# A minibinder for a cupin domain-containing protein

The target was a cupin domain-containing protein from Bacteroidota.

Target sequence: MTMQRKLVHILFLLIISMNANAQQAVARKDLLAVTFDSRAVDNVQAKEITMGAAQRAPLHRHPCPVVGYITEGTLIYQIQGQPAQTLNKGDAFYEPAETEIARFDNASASAPLKFIVFYLSTGEQPLIEILTKASNK

Starting binder: DDEIVLRFDEDALSDEDIQLLWQLYYYLNRMNDADGEDASAEERREFREFLRKNADNPAVRRALQQ

Predicted structure:
């Protein structure tokens, strides 16, 4: 086998290798795995939400499970009675049904927070309930 | 201290109105903190500025009249 024929075989093997790399298996990254009691879901609403710099949410809850994904910025997330979490772009989160959310804040004083939420419902309305104190004072 | 559950119809309100009501109720909860912790001077100033900018919004006006 001449030098030139050896070089052609080497180049062909490199091309096959490059094509095999371009056809690599789908990469998977686990973002969220949660379990909740069995329930009907016949409605899914997805919303992209932007919270401006330093915006903070009131105490709230949802009648249905909510899953979300952060596309930009940093979230301070806290279920009532649990430690707060700092979540960044690329993180997923879960708001359980009928669970008080104590903090849902944009952690940045200068940049927006953007995220997508999916409401897994059976036609419940409203999808958000704000909890506040009675004003007798 | 009684707890009130506030519901609003997301289909009847614009996304902008919902965000304004979200901010309004955040501030109202801070002003009415039943644990005895007062809102800071900065939070009170922020709330006054929020009201100055948004009091003419019909959804905000309705909420404040309750």
């Amino acid at each position: 086998m001449t030098m030139q024929r050896k070089l052609v075989h080497i180049l062909f093997l490199l091309i096959i290798s490059m094509n095999a790399n371009a056809q690599q298996a789908v990469a998977r990254k686990d973002l969220l795995a949660v379990t909740f009691d069995s329930r009907a879901v016949d409605n899914v609403q997805a919303k992209e939400i932007t919270m401006g710099a330093a915006q903070r949410a009131p105490l709230h809850r949802h009648p249905c499970p909510v899953v979300g994904y952060i596309t930009e910025g940093t979230l301070i997330y806290q279920i009532q009675g649990q430690p707060a979490q700092t979540l960044n772009k690329g993180d997923a989160f879960y708001e359980p049904a009928e669970t008080e959310i104590a903090r849902f804040d944009n952690a940045s004083a200068s940049a927006p927070l953007k995220f997508i939420v999916f409401y897994l419902s059976t036609g419940e309305q409203p999808l958000i309930e704000i909890l506040t104190k009675a004003s007798n004072k | 201290d009684d707890e009130i559950v506030l519901r609003f119809d997301e289909d009847a309100l614009s996304d902008e109105d919902i965000q304004l009501l979200w901010q309004l109720y955040y501030y109202l909860n801070r002003m009415n903190d039943a644990d005895g912790e007062d809102a800071s001077a900065e939070e009170r100033r922020e709330f006054r500025e929020f009201l100055r900018k948004n009091a003419d919004n019909p959804a905000v006006r309705r909420a404040l009249q309750q």

All structures and outcomes described here were predicted by a structural model, and none was verified by measurement.

## The binder's first strand and helix

The first mutant, Arg7His/Tyr26Met, altered the binder's first strand and first helix. The starting design could not be placed reliably on the target, so neither old residue had known contacts. What happened to predicted binding was that it went down. The mutant could not be placed either, leaving the decline unexplained.

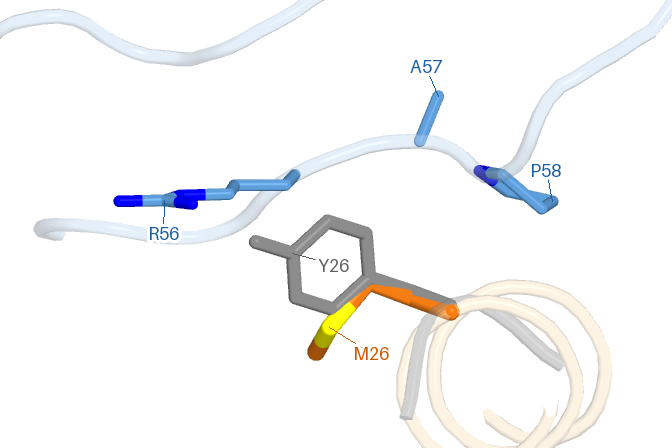
Tyr26Met near target Arg56, Ala57 and Pro58, with the old side chain gray, the new one orange and target residues blue. The close-ups each come from a single predicted structure, whose polar contacts are dashed; the text counts only contacts that most of the models share.

Ile4Val/Arg7Tyr replaced two strand residues of the starting design, again without known partners. It was expected to leave binding about as it was. No dependable arrangement emerged, and the edits were dropped.

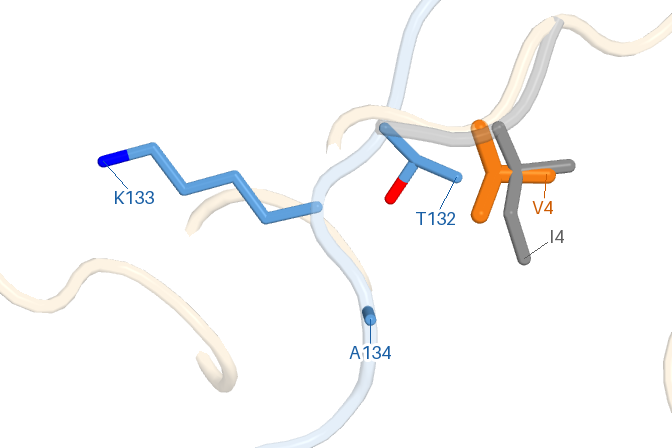
Ile4Val beside target Thr132, Lys133 and Ala134.

Ile4Thr/Phe8Leu changed the same unplaced strand and the loop after it. When it was introduced, modelled binding improved, and this mutant became the parent for further edits. Thr4 formed a backbone-to-backbone hydrogen bond with target Thr132, and Leu8 lay against target Ile130. This suggested pairing between strands, although neither edit could be credited alone.

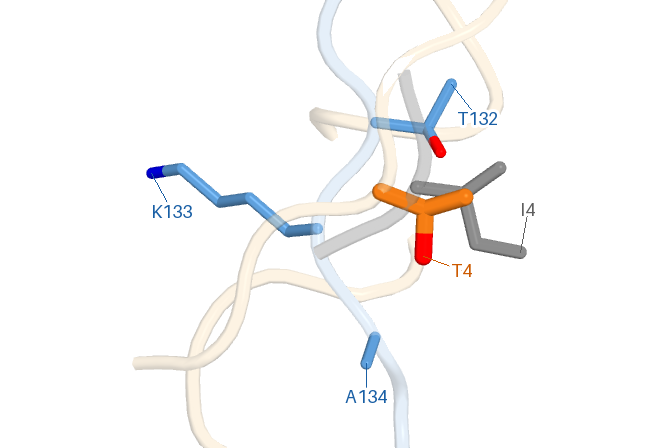
Ile4Thr beside target Thr132, Lys133 and Ala134.

Leu6Ile/Trp22His replaced a strand leucine, packed and backbone-bonded to target Ile130, and a helix tryptophan touching target Met51, Ala57 and Pro58. The complex was predicted to form more readily, and both edits were kept. Ile6 preserved the leucine's interactions, while His22 touched only target Pro58. Binder Tyr26 now reached target Ala57 and Pro58, perhaps because the smaller ring let the helix settle differently.

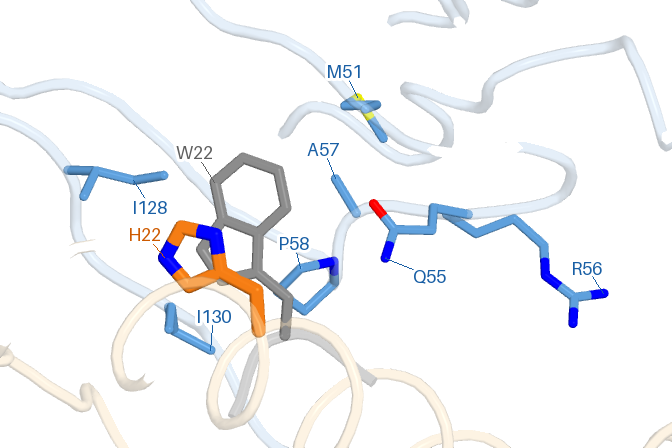
Trp22His among target Met51, Ala57, Pro58 and Ile130.

Glu3Phe/Asp33Gly removed a strand carboxylate near target Glu100 and a loop residue with no lasting contact. What it produced was tighter predicted binding, making it the parent. Phe3 nestled against target Leu59, Leu131, Thr132 and Lys133, while Gly33 stayed unengaged. Exchanging charge repulsion for nonpolar packing was a plausible cause, though the edits were not separated.

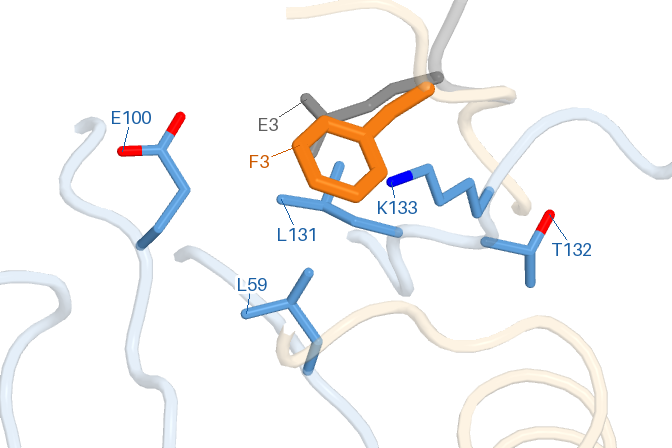
Glu3Phe among target Leu59, Glu100, Leu131, Thr132 and Lys133.

## Around target Glu129 and Leu59

Arg7Asn/Gly33Glu altered that loop glycine and an arginine that touched target Pro126 and formed a salt bridge with target Glu129. Predicted binding went down sharply, and the parent was retained. Asn7 reached only Pro126, and Glu33 found no steady partner. The shorter side chain's loss of Glu129 may have contributed, as may the added negative charge.

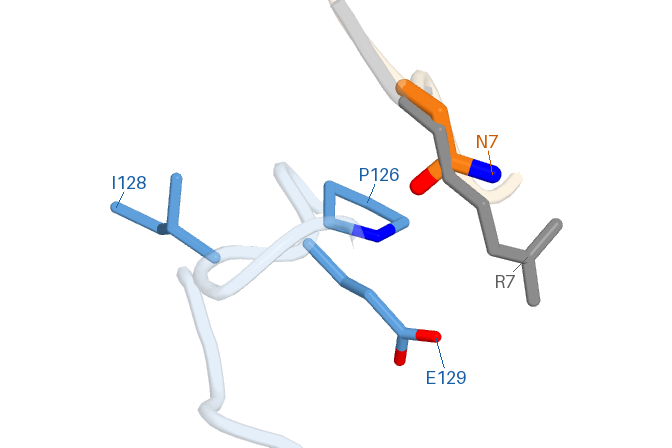
Arg7Asn beside target Pro126, Ile128 and Glu129.

Arg7Lys/Tyr26Arg replaced the same arginine and a tyrosine that hydrogen-bonded to target Arg56 and covered Arg56, Ala57 and Pro58. It was expected to leave binding roughly unchanged and was not adopted. Both new residues kept the packing, but Lys7 lacked the salt bridge and Arg26 brought like charge near target Arg56. Binder Glu10 and Glu46 also lost their salt bridges. In possible compensation, binder Asp11 paired with target Lys47, and binder Leu8 gained a backbone bond to target Ile128.

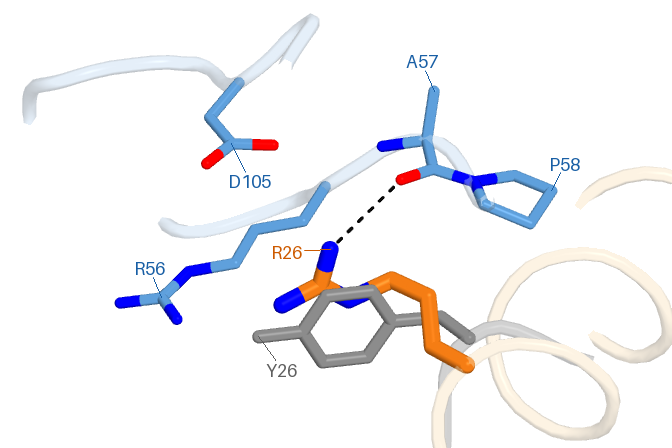
Tyr26Arg near target Arg56, Ala57, Pro58 and Asp105.

Phe3Tyr/Gln19Phe changed the ring beside target Leu59 and a helix glutamine that grazed target Gln55. With these edits, modelled binding stayed about the same, and the parent stood. Tyr3 kept the phenylalanine's partners and Phe19 leaned on Gln55. Any benefit may have been offset as binder Glu10 left target Lys47 and binder Tyr26 left target Ala57.

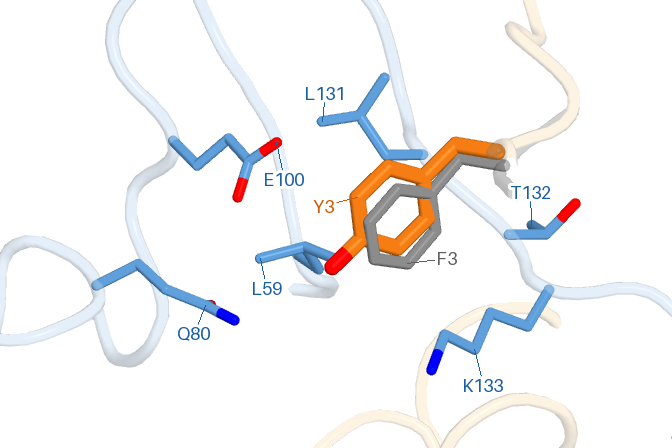
Phe3Tyr among target Leu59, Leu131, Thr132 and Lys133.

## The target's C-terminal strand and tail

Ile6Met/Asn32Arg replaced the strand partner of target Ile130 and a helix asparagine hydrogen-bonded to target Ser135. The complex was predicted to form less readily than the parent's. Met6 kept its interactions, while Arg32 bonded to the backbone of target Lys133 and lay along Lys133, Ala134 and Ser135. These contacts did not explain the decline.

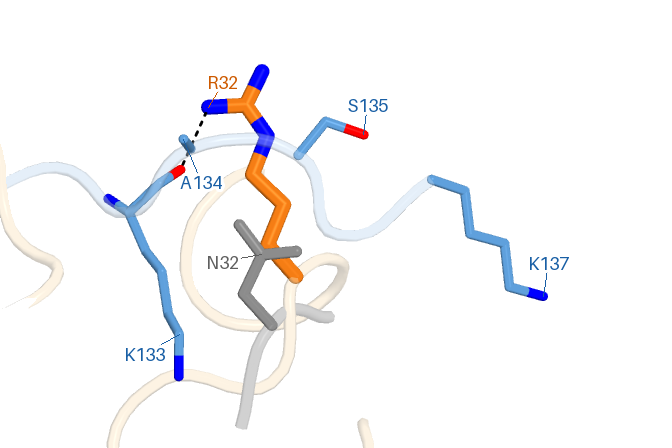
Asn32Arg beside target Lys133, Ala134, Ser135 and Lys137.

Asn29Ser/Asn32Lys changed that asparagine and another, which hydrogen-bonded to the backbone of target Leu131 and Lys133. What it produced was weaker computed binding. Neither replacement held a steady contact, suggesting that the amides had helped fasten the helix end. Serine was probably too short to span the gap.

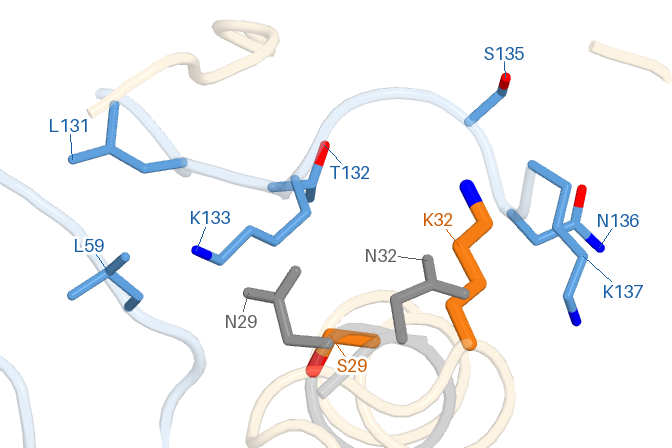
Asn29Ser/Asn32Lys near target Leu131, Thr132, Lys133 and Ser135.

Phe3Leu/Arg7Gln replaced the ring against target Leu59 and Leu131 through Lys133, and the arginine paired with target Glu129. Predicted binding went down. Leu3 lost Leu131 and only brushed its other partners, while Gln7 hydrogen-bonded to Glu129. Poorer filling by leucine, loss of the positive charge, or both could have been responsible.

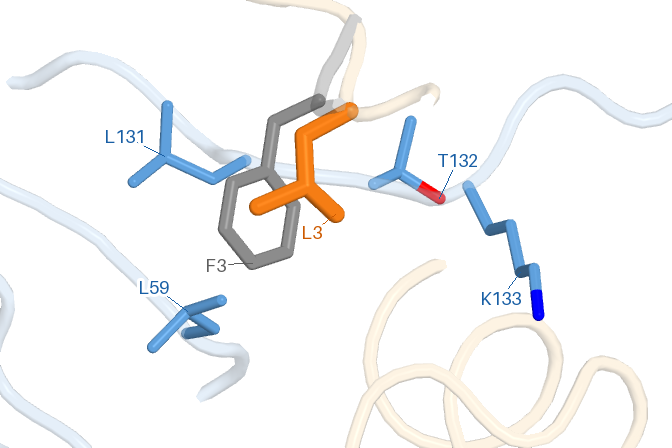
Phe3Leu among target Leu59, Leu131, Thr132 and Lys133.

## The target's Gln55–Pro58 loop and its surroundings

Tyr26Phe/Glu43Leu/Glu46Phe altered binder residues around target Arg56: the hydrogen-bonding tyrosine and, on the second helix, the lightly touching Glu43 and salt-bridged Glu46. It was expected to weaken binding greatly. The mutant had no reliable placement, possibly because wholly nonpolar replacements offered the target's charged arginine no polar partner.

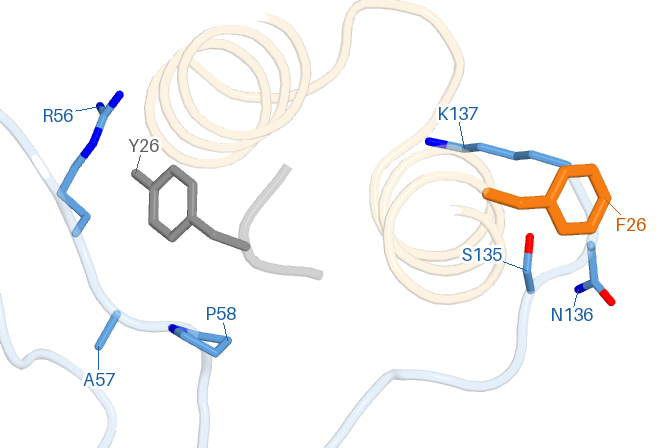
Tyr26Phe, overlaid on the parent's pose, near target Arg56, Ala57 and Pro58.

His22Arg/Asn32Ile replaced the histidine, which in this parent touched target Pro58 and Ile130, and the asparagine bonded to target Ser135. When it was introduced, modelled binding weakened severely. Arg22 retained only Pro58, and Ile32 met target Lys133 without hydrogen bonding. Binder Asn29 also lost its bond to Lys133, so the helix was probably less well anchored.

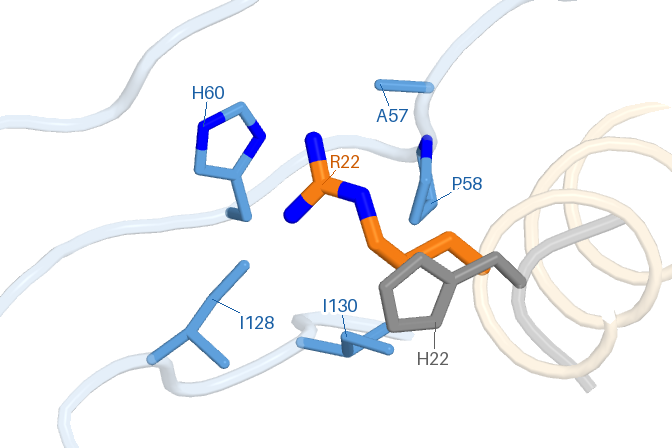
His22Arg among target Ala57, Pro58, His60, Ile128 and Ile130.

Gln19Phe/His22Trp changed the glutamine skimming target Gln55 and the same histidine. The complex was predicted to form less readily. Phe19 rested on Gln55 and Trp22 covered target Met51, Ala57 and Pro58, but binder Tyr26 lost Ala57 and Pro58. This mirrored the earlier tryptophan-to-histidine exchange and suggested that the larger ring displaced its helical neighbor.

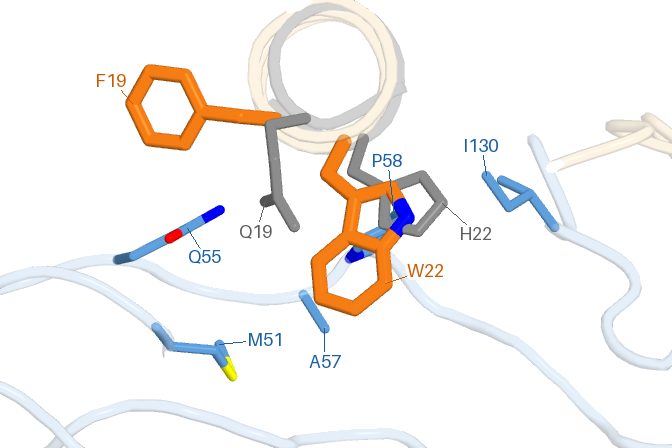
Gln19Phe/His22Trp near target Met51, Gln55, Ala57, Pro58 and Ile130.

Glu10Leu/Tyr25Trp/Glu43Lys replaced a loop glutamate paired with target Lys47, a helix tyrosine against target Ile130 and Thr132, and the glutamate near target Arg56. What it produced was far weaker predicted binding. No trustworthy complex remained to distinguish among a lost salt bridge, crowding and charge repulsion.

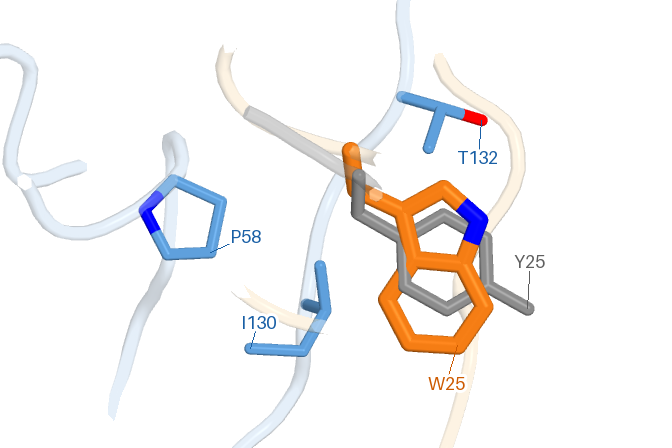
Tyr25Trp beside target Pro58, Ile130 and Thr132.

Val5Leu/Tyr26His changed a strand valine touching target Glu129 and the tyrosine spanning target Arg56 through Pro58. Predicted binding fell steeply. Leu5 instead met target Arg61 and Leu131, while binder Ile6 lost its packing against target Ile130. His26 lacked both the hydrogen bond and the Ala57 contact. Strand and helix may both have been unsettled.

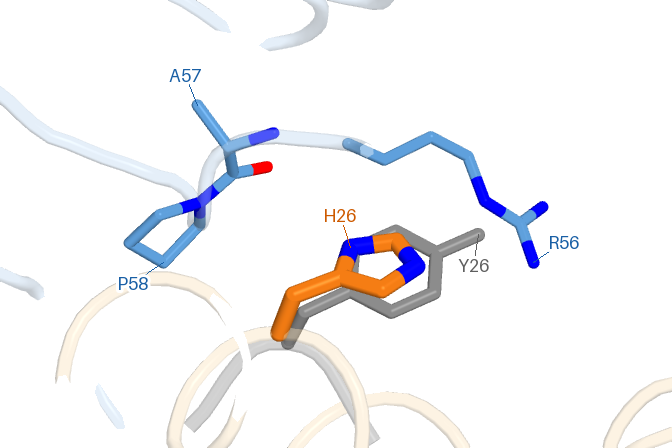
Tyr26His beside target Arg56, Ala57 and Pro58.

Val5Ser/Arg7Glu/Tyr26Leu replaced the strand residues touching target Glu129, along with that tyrosine. It was expected to weaken binding substantially. The binder could no longer be positioned with confidence. Repulsion between binder Glu7 and target Glu129 was one plausible contributor.

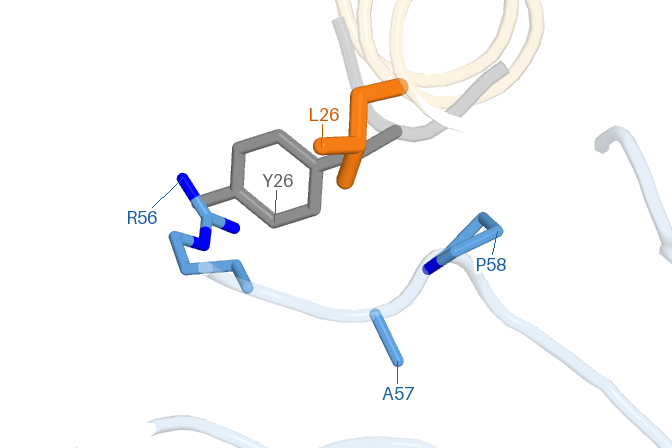
Tyr26Leu beside target Arg56, Ala57 and Pro58.

Arg7Lys/Gln19Tyr/Tyr26Arg altered the parent's partners for target Glu129, Gln55 and Arg56, respectively. When it was introduced, modelled binding improved, and the edits were kept. Lys7 lay against target Pro126 and Glu129, Tyr19 against target Gln55, and Arg26 against target Arg56 and Pro58 despite the like charge. Binder Asp1 gained a salt bridge to target Lys133, while binder Glu10 and Glu46 lost theirs. Since Arg7Lys/Tyr26Arg alone had been neutral, Tyr19 made the difference in this setting. Packing against Gln55 may have helped, although Phe19 had done likewise in other combinations without a net gain.

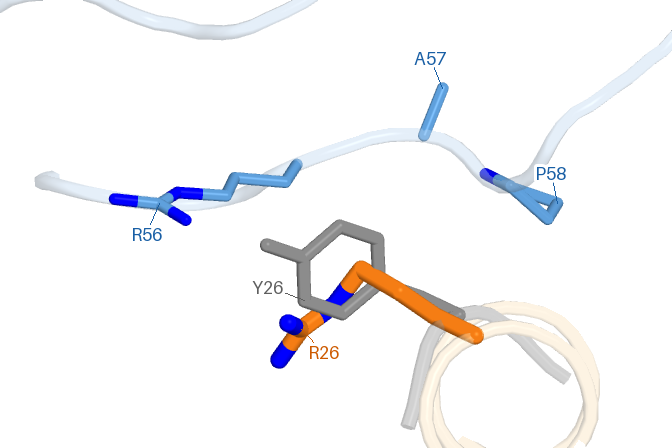
Tyr26Arg beside target Arg56, Ala57 and Pro58.

## The whole interface

This last mutant was the best design, predicted to bind far better than the start. It carried Glu3Phe/Ile4Thr/Leu6Ile/Arg7Lys/Phe8Leu/Gln19Tyr/Trp22His/Tyr26Arg/Asp33Gly.

Final binder: DDFTVIKLDEDALSDEDIYLLHQLYRYLNRMNGADGEDASAEERREFREFLRKNADNPAVRRALQQ

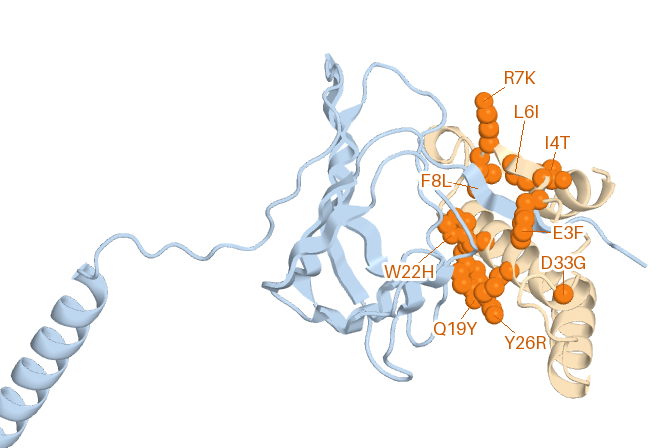
The final complex, with the target pale blue, the binder pale orange and side chains differing from the start as orange spheres.

The predictions favored a binder whose backbone at positions 4, 6 and 8 paired with target Thr132, Ile130 and Ile128, with binder Ile6, Leu8 and Tyr25 gathered around Ile130. They preferred an aromatic ring at binder position 3 and a long, positive side chain at 7, beside target Glu129. Along the binder's helix, they favored tyrosine at 19, a compact histidine at 22, tyrosine or arginine at 26 (the latter tested only with Lys7), and hydrogen-bonding asparagines at 29 and 32. An acidic binder residue at 10 or 11 complemented target Lys47.

The choices to avoid were less certain, because they came in combinations. The predictions disfavored binders with a short or acidic residue at 7, a bulky one at 22 or substitutes for those asparagines, and binders that surrounded target Arg56 with only nonpolar side chains.